# Mutating a nanobody against a Leptospira WGR domain protein

The target is a WGR domain protein from Leptospira, possibly just one domain of it.

Target sequence: MKHHLTYKDDKSDKFWNIEVSGTSFTVTYGKTGTAGQTSVKDFDTEEKCLKEVQKLLSEKLKKGYMEGEERASSAPVAKKMHRRKSRR

Starting nanobody, numbered sequentially along the chain: DVQLVESGGGSVQAGGSLRLSCAASGKTYLIAGMGWFRQAPGKEREGVAAGNDNGDYTYYADSVKGRFTVSLDNAENTVYLQMNSLKPEDTALYYCAATTVSDPDYDNPFGDGYWGQGTQVTVSS

Structure prediction before any mutation:
Amino acid sequence: MKHHLTYKDDKSDKFWNIEVSGTSFTVTYGKTGTAGQTSVKDFDTEEKCLKEVQKLLSEKLKKGYMEGEERASSAPVAKKMHRRKSRR
Amino acid sequence: DVQLVESGGGSVQAGGSLRLSCAASGKTYLIAGMGWFRQAPGKEREGVAAGNDNGDYTYYADSVKGRFTVSLDNAENTVYLQMNSLKPEDTALYYCAATTVSDPDYDNPFGDGYWGQGTQVTVSS
């Protein structure tokens, strides 16, 4: 099971991918066009893993992420930890 | 969903050391990374150090490289900041922060991050 989500507005252009393998899922995320970062989460059972994946997908779609086709990375991103972009 | 509690702040002479701790509770199984920010009076908040749950990525601000060490204990959902060779300019309120697999940016467009209340570090000359 594999899903590719994107979010874009005036201030953000980012992706969020999730892939299930057995009792684990892997999330890859970052700025669109970058390789991003990866997190792997393990569960006792495949059922528990899939339940959590469905919950995460529902939450992302509610936030306005759009499901799309998977795309290849094209550019590096130097920042690893975000700062506030506003200085007011 | 995730609560963060810092400890280990205090006052120390320049050249001294402190170790900060931050324990996470709640839905900690979703944590993707943990780290430290600081804010001195009259200055913008800045990133200090961070690690990811894979243990293969760390970030350090240039001003702390070689002096500070961040470590993440996934089993205890705790991030540490070992601060050595402290300088008066390290004086600040230090915040613990966390990201999750759902909200992986510390500063995201939804306005929500997981932050502790902060712990004061004061370095006197």
């Amino acid at each position: 099971m594999k899903h590719h989500l994107t979010y874009k507005d005036d201030k953000s252009d980012k992706f969020w991918n999730i892939e299930v393998s057995g009792t684990s899922f892997t999330v890859t995320y970052g700025k669109t066009g970058t390789a991003g970062q990866t997190s792997v989460k393990d569960f006792d059972t495949e059922e528990k893993c899939l339940k959590e994946v469905q919950k995460l997908l529902s939450e992302k779609l509610k936030k306005g992420y759009m499901e799309g086709e998977e795309r290849a990375s094209s550019a590096p991103v130097a920042k690893k930890m975000h700062r506030r972009k506003s200085r007011r | 969903d995730v609560q963060l509690v810092e400890s280990g702040g205090g006052s120390v002479q320049a050249g001294g050391s402190l170790r900060l701790s931050c324990a996470a509770s709640g839905k900690t199984y979703l944590i993707a990374g943990m780290g430290w920010f600081r804010q001195a009076p009259g200055k913008e908040r800045e990133g200090v150090a961070a690690g990811n749950d894979n243990g293969d990525y760390t970030y350090y601000a240039d001003s702390v490289k070689g002096r500070f060490t961040v470590s993440l204990d996934n089993a205890e959902n705790t991030v540490y900041l070992q601060m050595n060779s402290l300088k008066p300019e390290d004086t600040a309120l230090y915040y613990c922060a966390a990201t999750t697999v759902s909200d992986p940016d510390y500063d995201n467009p939804f306005g929500d991050g997981y932050w502790g209340q902060g712990t004061q570090v004061t370095v006197s000359s």

All structures and binding effects here are model predictions, and experiments might show something different.

## Round 1: Ser102 to Ala

The nanobody's Ser102, in CDR3, makes a backbone hydrogen bond with target Lys60. With Ala here, the design ranks about level with the starting sequence, which remains the parent.

The backbone bond survives, and neighbouring Asp103 gains a salt bridge to target Lys60. The serine hydroxyl appears dispensable.

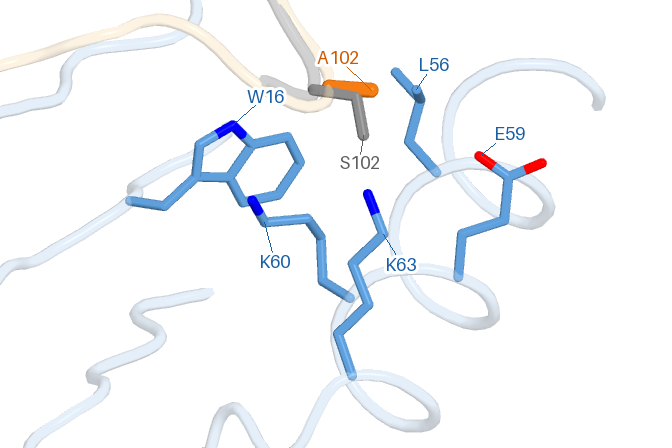
Ser102 to Ala near target Leu56, Glu59, Lys60 and Lys63, with the old side chain gray, the new one orange and target residues blue. The close-ups each come from a single predicted structure, whose polar contacts are dashed; the text counts only contacts that most of the models share.

## Round 2: Asp105 to Thr and Phe110 to Tyr

In CDR3, Asp105 forms a salt bridge with target Lys14, while Phe110 rests against target Tyr7, Lys63 and Tyr65. The double mutant is a far poorer predicted binder and is dropped.

It cannot be placed reliably on the target. Either the lost charge or the added hydroxyl could be responsible.

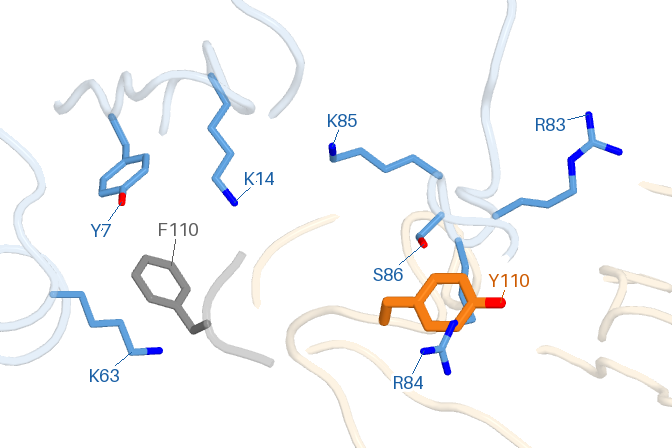
Phe110 to Tyr, overlaid on the parent's pose, near target Tyr7, Lys14 and Lys63.

## Round 3: Ala50 to Phe and Val101 to Leu

Ala50 in CDR2 has no lasting contact with the target. Val101 in CDR3 sits among target Phe25, Val27, Lys41 and Leu56, with a backbone hydrogen bond to Trp16. Together the mutations are expected to hurt, so the parent stays.

No dependable binding geometry emerges. Leucine may overfill a snug hydrophobic site, or phenylalanine may crowd the nanobody's own loops.

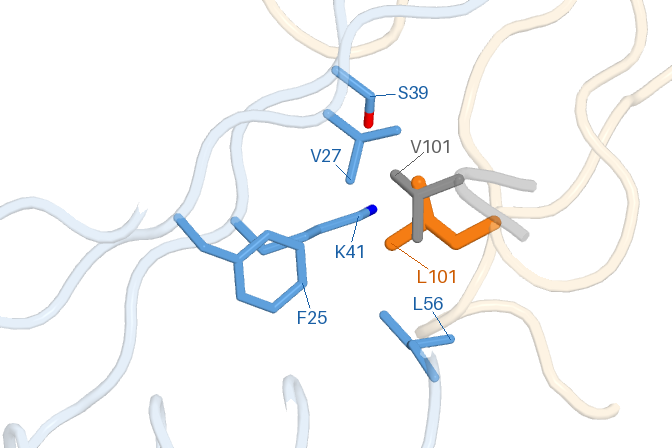
Val101 to Leu among target Phe25, Val27, Lys41 and Leu56.

## Round 4: Gly33 to Gln and Ser102 to Ala

Gly33 in CDR1 makes no consistent target contact, and Ser102 has its backbone bond to target Lys60. The modelled interaction gets much stronger, and this variant becomes the parent.

Gln33 hydrogen-bonds to target Tyr29 and Gln37, while Ala102 behaves as in round 1. Because the alanine alone made little difference, glutamine probably supplies the gain, its amide reaching polar groups on the target's strands that glycine cannot.

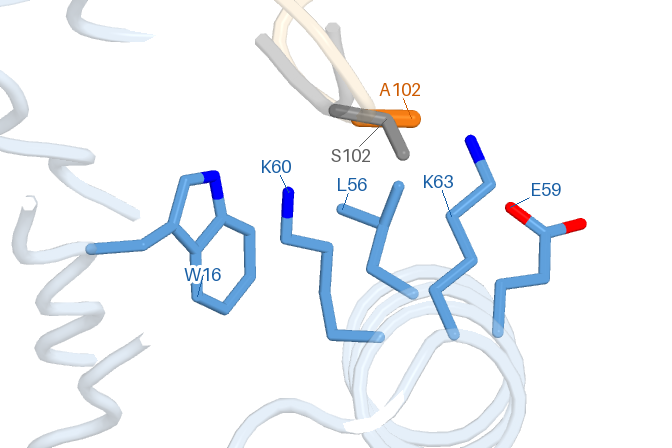
Ser102 to Ala beside target Trp16, Leu56, Glu59, Lys60 and Lys63.

## Round 5: Tyr106 to Val

Tyr106 in CDR3 does not engage the target consistently. The valine variant ranks lower and is set aside.

Val106 lies against target Lys14, Gly30 and Lys31, and Asp107 gains a hydrogen bond to target Ser12. However, the nanobody moves: Val101 loses target Lys41 and Leu56, and Asp103 loses its bridge to target Lys60. In this parent, the losses seem to outweigh the gains.

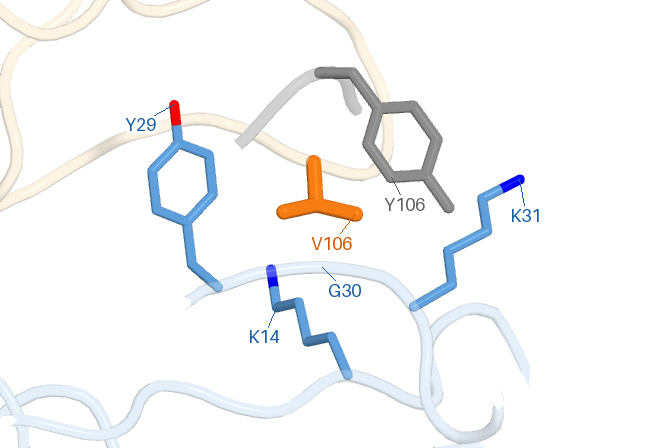
Tyr106 to Val near target Lys14, Tyr29, Gly30 and Lys31.

## Round 6: Tyr29 to Met and Asn108 to Gly

The nanobody's own Tyr29, in CDR1, leans on target Phe43 and makes a backbone hydrogen bond with target Lys41. Asn108 in CDR3 has no regular partner on the target. The pair gives a better predicted binder, and both mutations are carried forward.

Met29 keeps both contacts, Gly108 just grazes target Lys14, and the nanobody settles differently. The contacts do not explain the gain, and neither mutation can be credited alone.

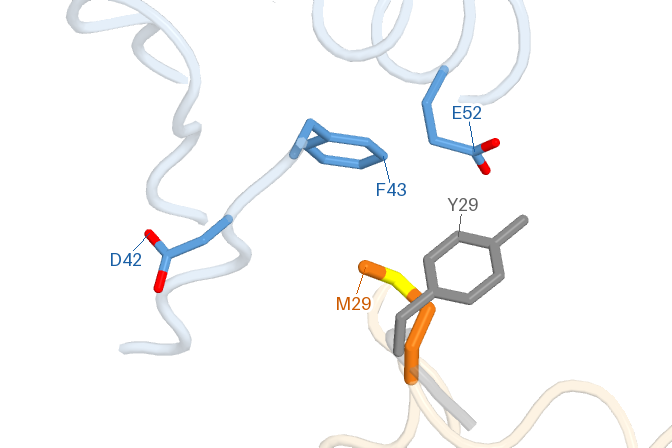
Nanobody Tyr29 to Met near target Asp42, Phe43 and Glu52.

## Round 7: Tyr106 to Val

Tyr106 still lacks a stable target contact in the parent, which now carries Met29 and Gly108. Valine is expected to help here, and it joins the parent.

The nanobody repositions, with Val106 again meeting target Lys14, Gly30 and Lys31, and Asp107 bonding to target Ser12. Val101 loses target Lys41, and the Asp103 and Asp105 bridges to target Lys60 and Lys14 disappear. Unlike in round 5, Val101 keeps target Leu56. Perhaps nearby Gly108 lets the loop seat both valines at once. A mutation's value can reverse with its background.

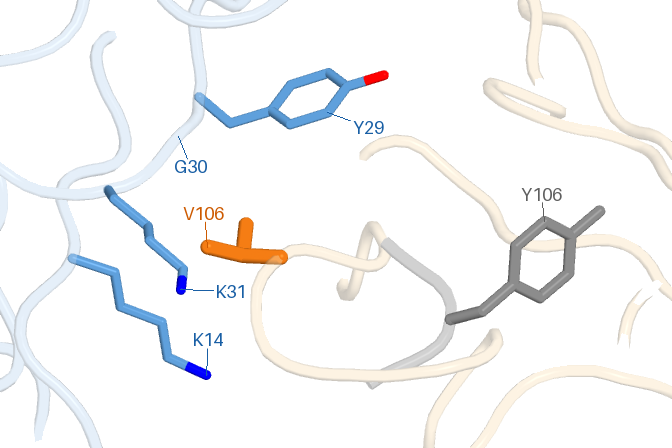
Tyr106 to Val, with the earlier nanobody overlaid on the new pose, near target Lys14, Gly30 and Lys31.

## Round 8: Asn54 to Lys and Asp107 to Glu

Asn54 in CDR2 rests on target Thr38. Asp107 in CDR3 hydrogen-bonds to target Ser12 and pairs with target Lys14. The modelled interaction gets weaker, and neither mutation is kept.

Lys54 only brushes Thr38 and Glu107 loses both partners, although Gln33 and Val101 regain contacts. Glutamate may be too long for this spot, and lysine may be unwelcome on an already lysine-rich target.

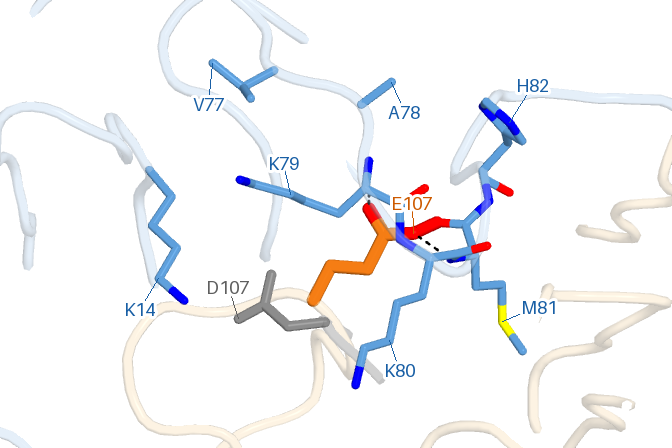
Asp107 to Glu with target Lys14 and the stretch from Val77 to His82.

## Round 9: Gln33 to Lys and Val106 to Tyr

Gln33 lies against target Tyr29 and hydrogen-bonds to target Gln37, while Val106 covers target Lys14, Gly30 and Lys31. This combination ranks far lower, leaving the parent unchanged.

Lys33 hardly reaches either partner. Tyr106 keeps Lys14 and Gly30 but misses Lys31, and Asp107 lets go of target Ser12. Two earlier gains are undone together, so both mutations plausibly contribute.

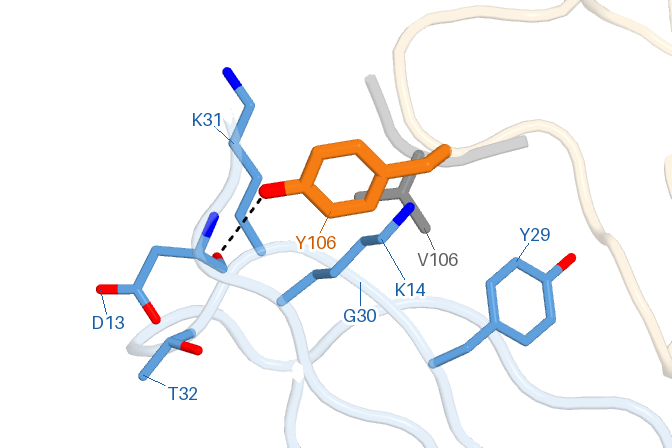
Val106 to Tyr near target Asp13, Lys14, Gly30 and Lys31.

## Round 10: Leu30 to Gly and Gly111 to Lys

Leu30 in CDR1 sits against target Glu52, and Gly111 in CDR3 makes no persistent target contact. The result is a much poorer predicted binder, which is discarded.

Its position on the target is uncertain. Removing leucine may cost packing against the helix, while replacing glycine may restrict the shape of CDR3.

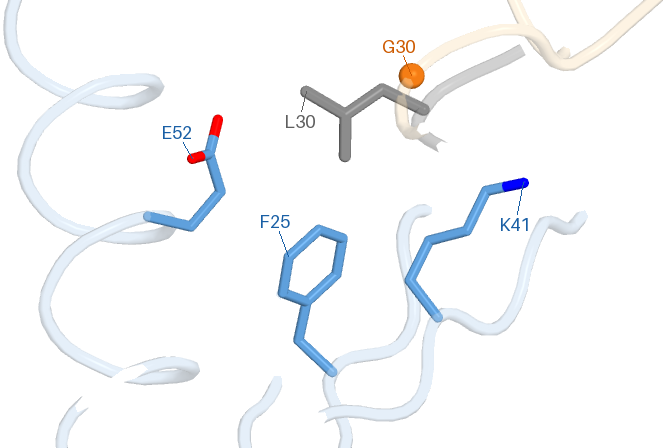
Leu30 to Gly, overlaid on the parent's pose, near target Phe25, Lys41 and Glu52.

## Round 11: Asp103 to Phe and Asp107 to Leu

These CDR3 aspartates pair with target Lys63 and Lys14 respectively, and Asp107 also bonds to target Ser12. Replacing both is expected to hurt badly, so the parent stands.

No trustworthy complex is predicted. Hydrophobic side chains cannot form the salt bridges or the side-chain hydrogen bond, a likely cause, though the cost cannot be divided between the positions.

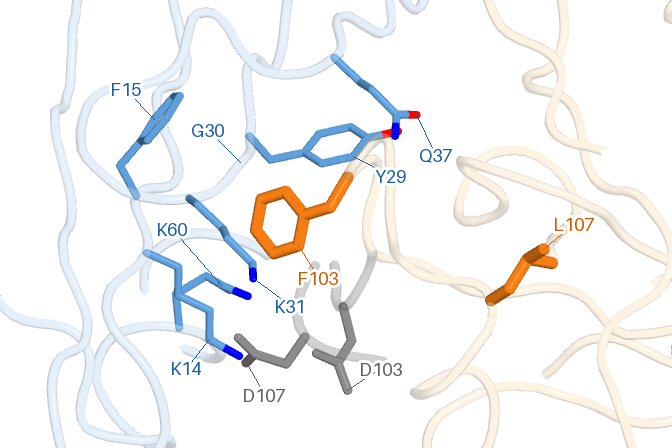
Asp103 to Phe and Asp107 to Leu, overlaid on the parent's pose, with target Lys14, Tyr29, Lys31 and Lys60.

## Round 12: Ala32 to Thr and Asp56 to Pro

Ala32 in CDR1 lightly touches target Tyr29, and Asp56 in CDR2 skims target Gln37 and Thr38. The modelled interaction becomes far weaker, and the variant is dropped.

Thr32 gains a hydrogen bond to target Ser39 and Val101 regains target Lys41, but Pro56 makes no lasting contact and Gln33 loses its bond to target Gln37. Threonine may displace its neighbour, or proline may distort CDR2.

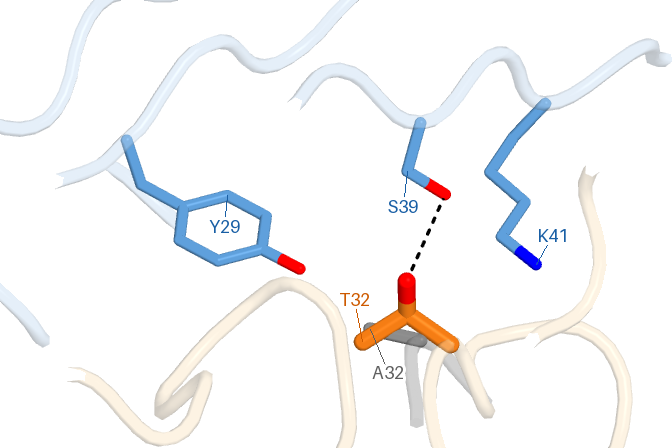
Ala32 to Thr near target Tyr29, Ser39 and Lys41.

## Round 13: Ala102 to Met and Val106 to Leu

Ala102 holds target Lys60 through a backbone bond, and Val106 lies on target Lys14, Gly30 and Lys31. With both enlarged, the design ranks much lower and is not kept.

Met102 keeps the bond and spreads over target Leu56, Glu59, Lys60 and Lys63. But the nanobody shifts, Leu106 loses its site, and Asn54 and Asp107 lose target Thr38 and Ser12. Despite some gains elsewhere, extra contact with the helix seems to come at the strands' expense.

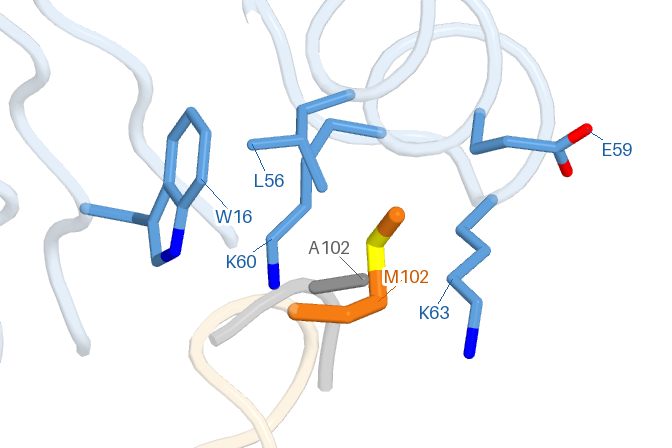
Ala102 to Met beside target Leu56, Glu59, Lys60 and Lys63.

## Round 14: Asp53 to Ala and Tyr57 to Trp

In CDR2, Asp53 touches and hydrogen-bonds to target Ser39 and forms a salt bridge with target Lys41. Tyr57 rests on target Gln37. This pair makes a far poorer predicted binder, and the parent is retained.

The variant has no reliable placement. Alanine removes a carboxylate serving two partners, a plausible cause, although the bulkier tryptophan may also interfere.

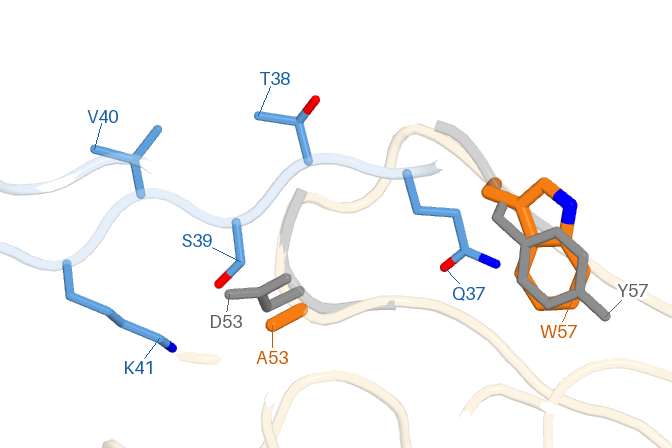
Asp53 to Ala and Tyr57 to Trp, overlaid on the parent's pose, along target Gln37 to Lys41.

## Round 15: Ala102 to Thr and Asp107 to Lys

Ala102 has its backbone bond to target Lys60, and Asp107 engages target Ser12 and Lys14. These mutations are expected to hurt greatly and are left behind.

Thr102 adds a hydrogen bond to target Glu59, and Asp103 regains target Lys60. Lys107 finds no partner, however, while Val101 and Val106 lose target Val27 and Lys31 respectively. Repulsion between Lys107 and target Lys14 is a likely contributor.

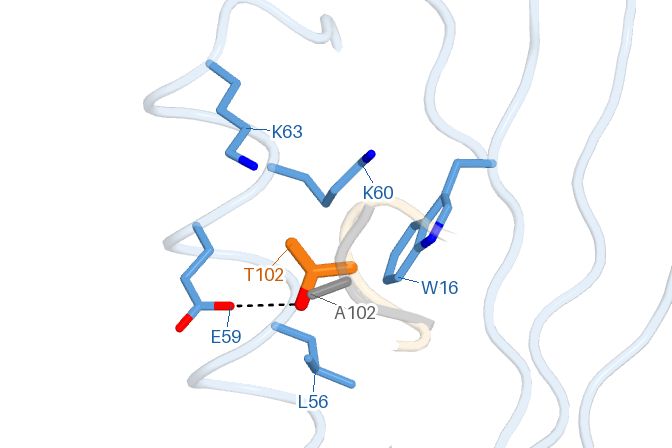
Ala102 to Thr near target Leu56, Glu59, Lys60 and Lys63.

## Round 16: Ile31 to Leu and Asp53 to Glu

Ile31 in CDR1 makes a backbone hydrogen bond with target Lys41, and Asp53 engages both that lysine and target Ser39. The variant ranks lower, so the parent stays.

Leu31 preserves the backbone bond. Glu53 keeps the salt bridge but loses Ser39, suggesting that length matters as well as charge, though leucine's share is unknown.

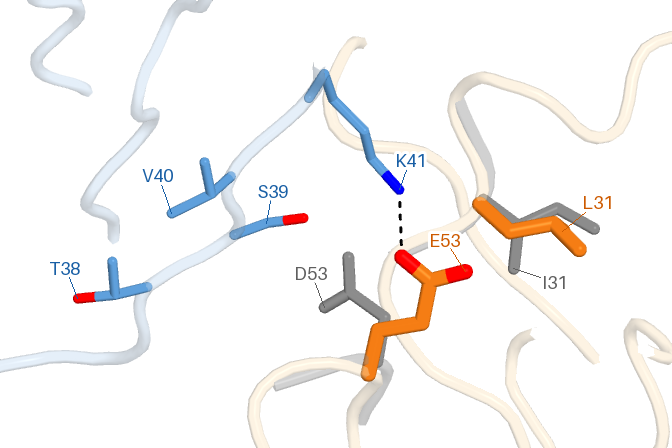
Ile31 to Leu and Asp53 to Glu beside target Thr38, Ser39, Val40 and Lys41.

## Round 17: Asp53 to Gly and Asn54 to Leu

These CDR2 neighbours follow one target strand, Asp53 at Ser39 and Lys41, and Asn54 at Thr38. The modelled interaction weakens sharply, and both mutations are discarded.

Neither new residue holds the target, and the nanobody moves. Its Lys27 is no longer close to target Lys55, but relieving that like-charge pairing apparently cannot offset the lost CDR2 contacts.

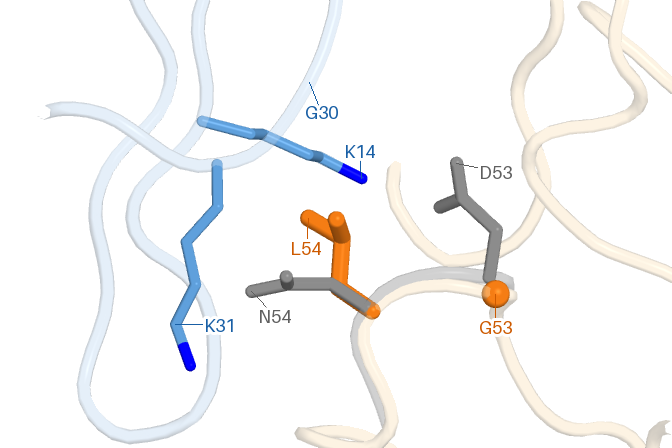
Asp53 to Gly and Asn54 to Leu, with the parent overlaid on the new pose and target Lys14, Gly30 and Lys31 drawn.

## Round 18: Asp103 to Asn

Asp103 in CDR3 forms a salt bridge with target Lys63. The asparagine variant is about as good a predicted binder as the parent, which stays in place.

Asn103 lies against Lys63 and hydrogen-bonds to it, and Val101 regains target Lys41. A neutral polar group of similar size seems sufficient here.

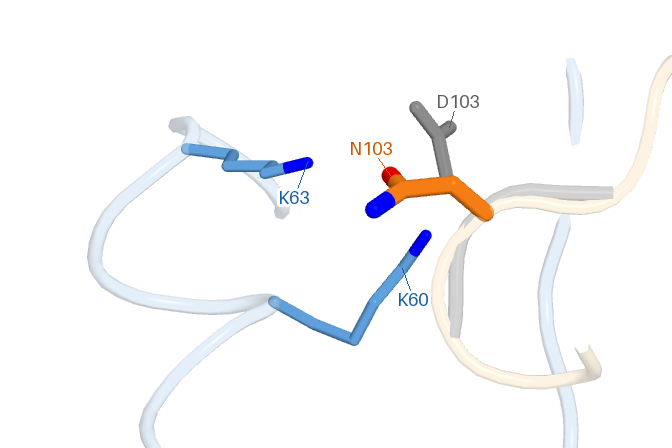
Asp103 to Asn near target Lys60 and Lys63.

## Round 19: Leu30 to Asp and Asn54 to Asp

Leu30 in CDR1 contacts target Glu52, and Asn54 in CDR2 contacts target Thr38. The double mutant ranks far lower and is not adopted.

Its binding geometry is unresolved. Asp30 would put a negative charge beside Glu52, so adding acids to match a basic target may fail locally. Asp54 could also contribute.

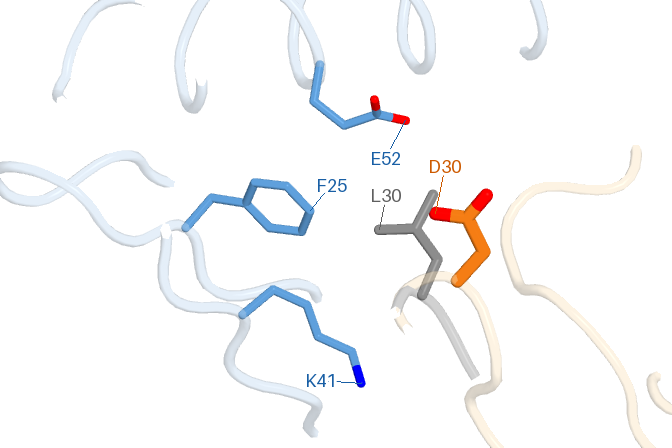
Leu30 to Asp, overlaid on the parent's pose, near target Phe25, Lys41 and Glu52.

## The final design

The best design is the round 7 variant, carrying Tyr29 to Met, Gly33 to Gln, Ser102 to Ala, Tyr106 to Val and Asn108 to Gly. It is a far better predicted binder than the start, and its interface is modelled with confidence.

Final sequence: DVQLVESGGGSVQAGGSLRLSCAASGKTMLIAQMGWFRQAPGKEREGVAAGNDNGDYTYYADSVKGRFTVSLDNAENTVYLQMNSLKPEDTALYYCAATTVADPDVDGPFGDGYWGQGTQVTVSS

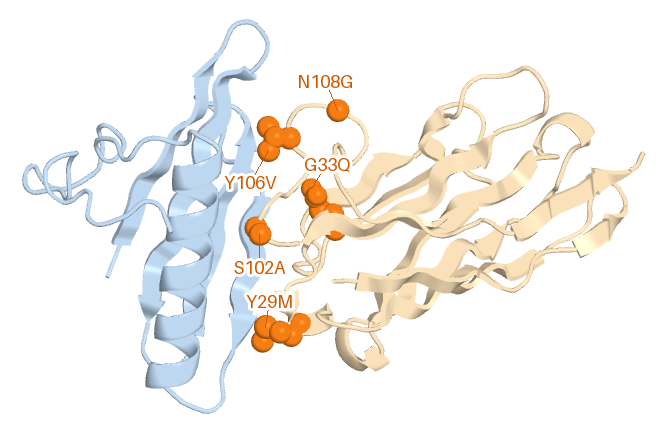
The final complex, with the target pale blue, the nanobody pale orange and side chains that differ from the start as orange spheres.

## What this target wants from a binder

The predictions favor compact hydrophobic side chains in CDR3: Val101 against target Phe25, Val27 and Leu56, and Pro104 against target Trp16 and Tyr29. Val106 suits target Lys14, Gly30 and Lys31, but helps only once Met29 and Gly108 are present.

Along the strands, they favor well-placed polar groups. Gln33 reaches target Tyr29 and Gln37, Asp53 joins target Ser39 and Lys41, and Asp107 joins target Ser12 and Lys14. In CDR1, nanobody positions 29 and 31 make backbone bonds to target Lys41, while hydrophobic Met29 and Leu30 meet target Phe43 and Glu52. Facing the helix, position 102 accepts Ser or Ala, and position 103 accepts Asp or Asn.

The predictions argue against lengthening or removing the aspartates at 53 and 107, enlarging 101 or 102, replacing Leu30 with Gly or Asp, and adding lysines to this lysine-rich interface. These warnings come from paired mutations, so the blame on any one position is tentative. Above all, the predictions favor new contacts that leave the key existing ones in place.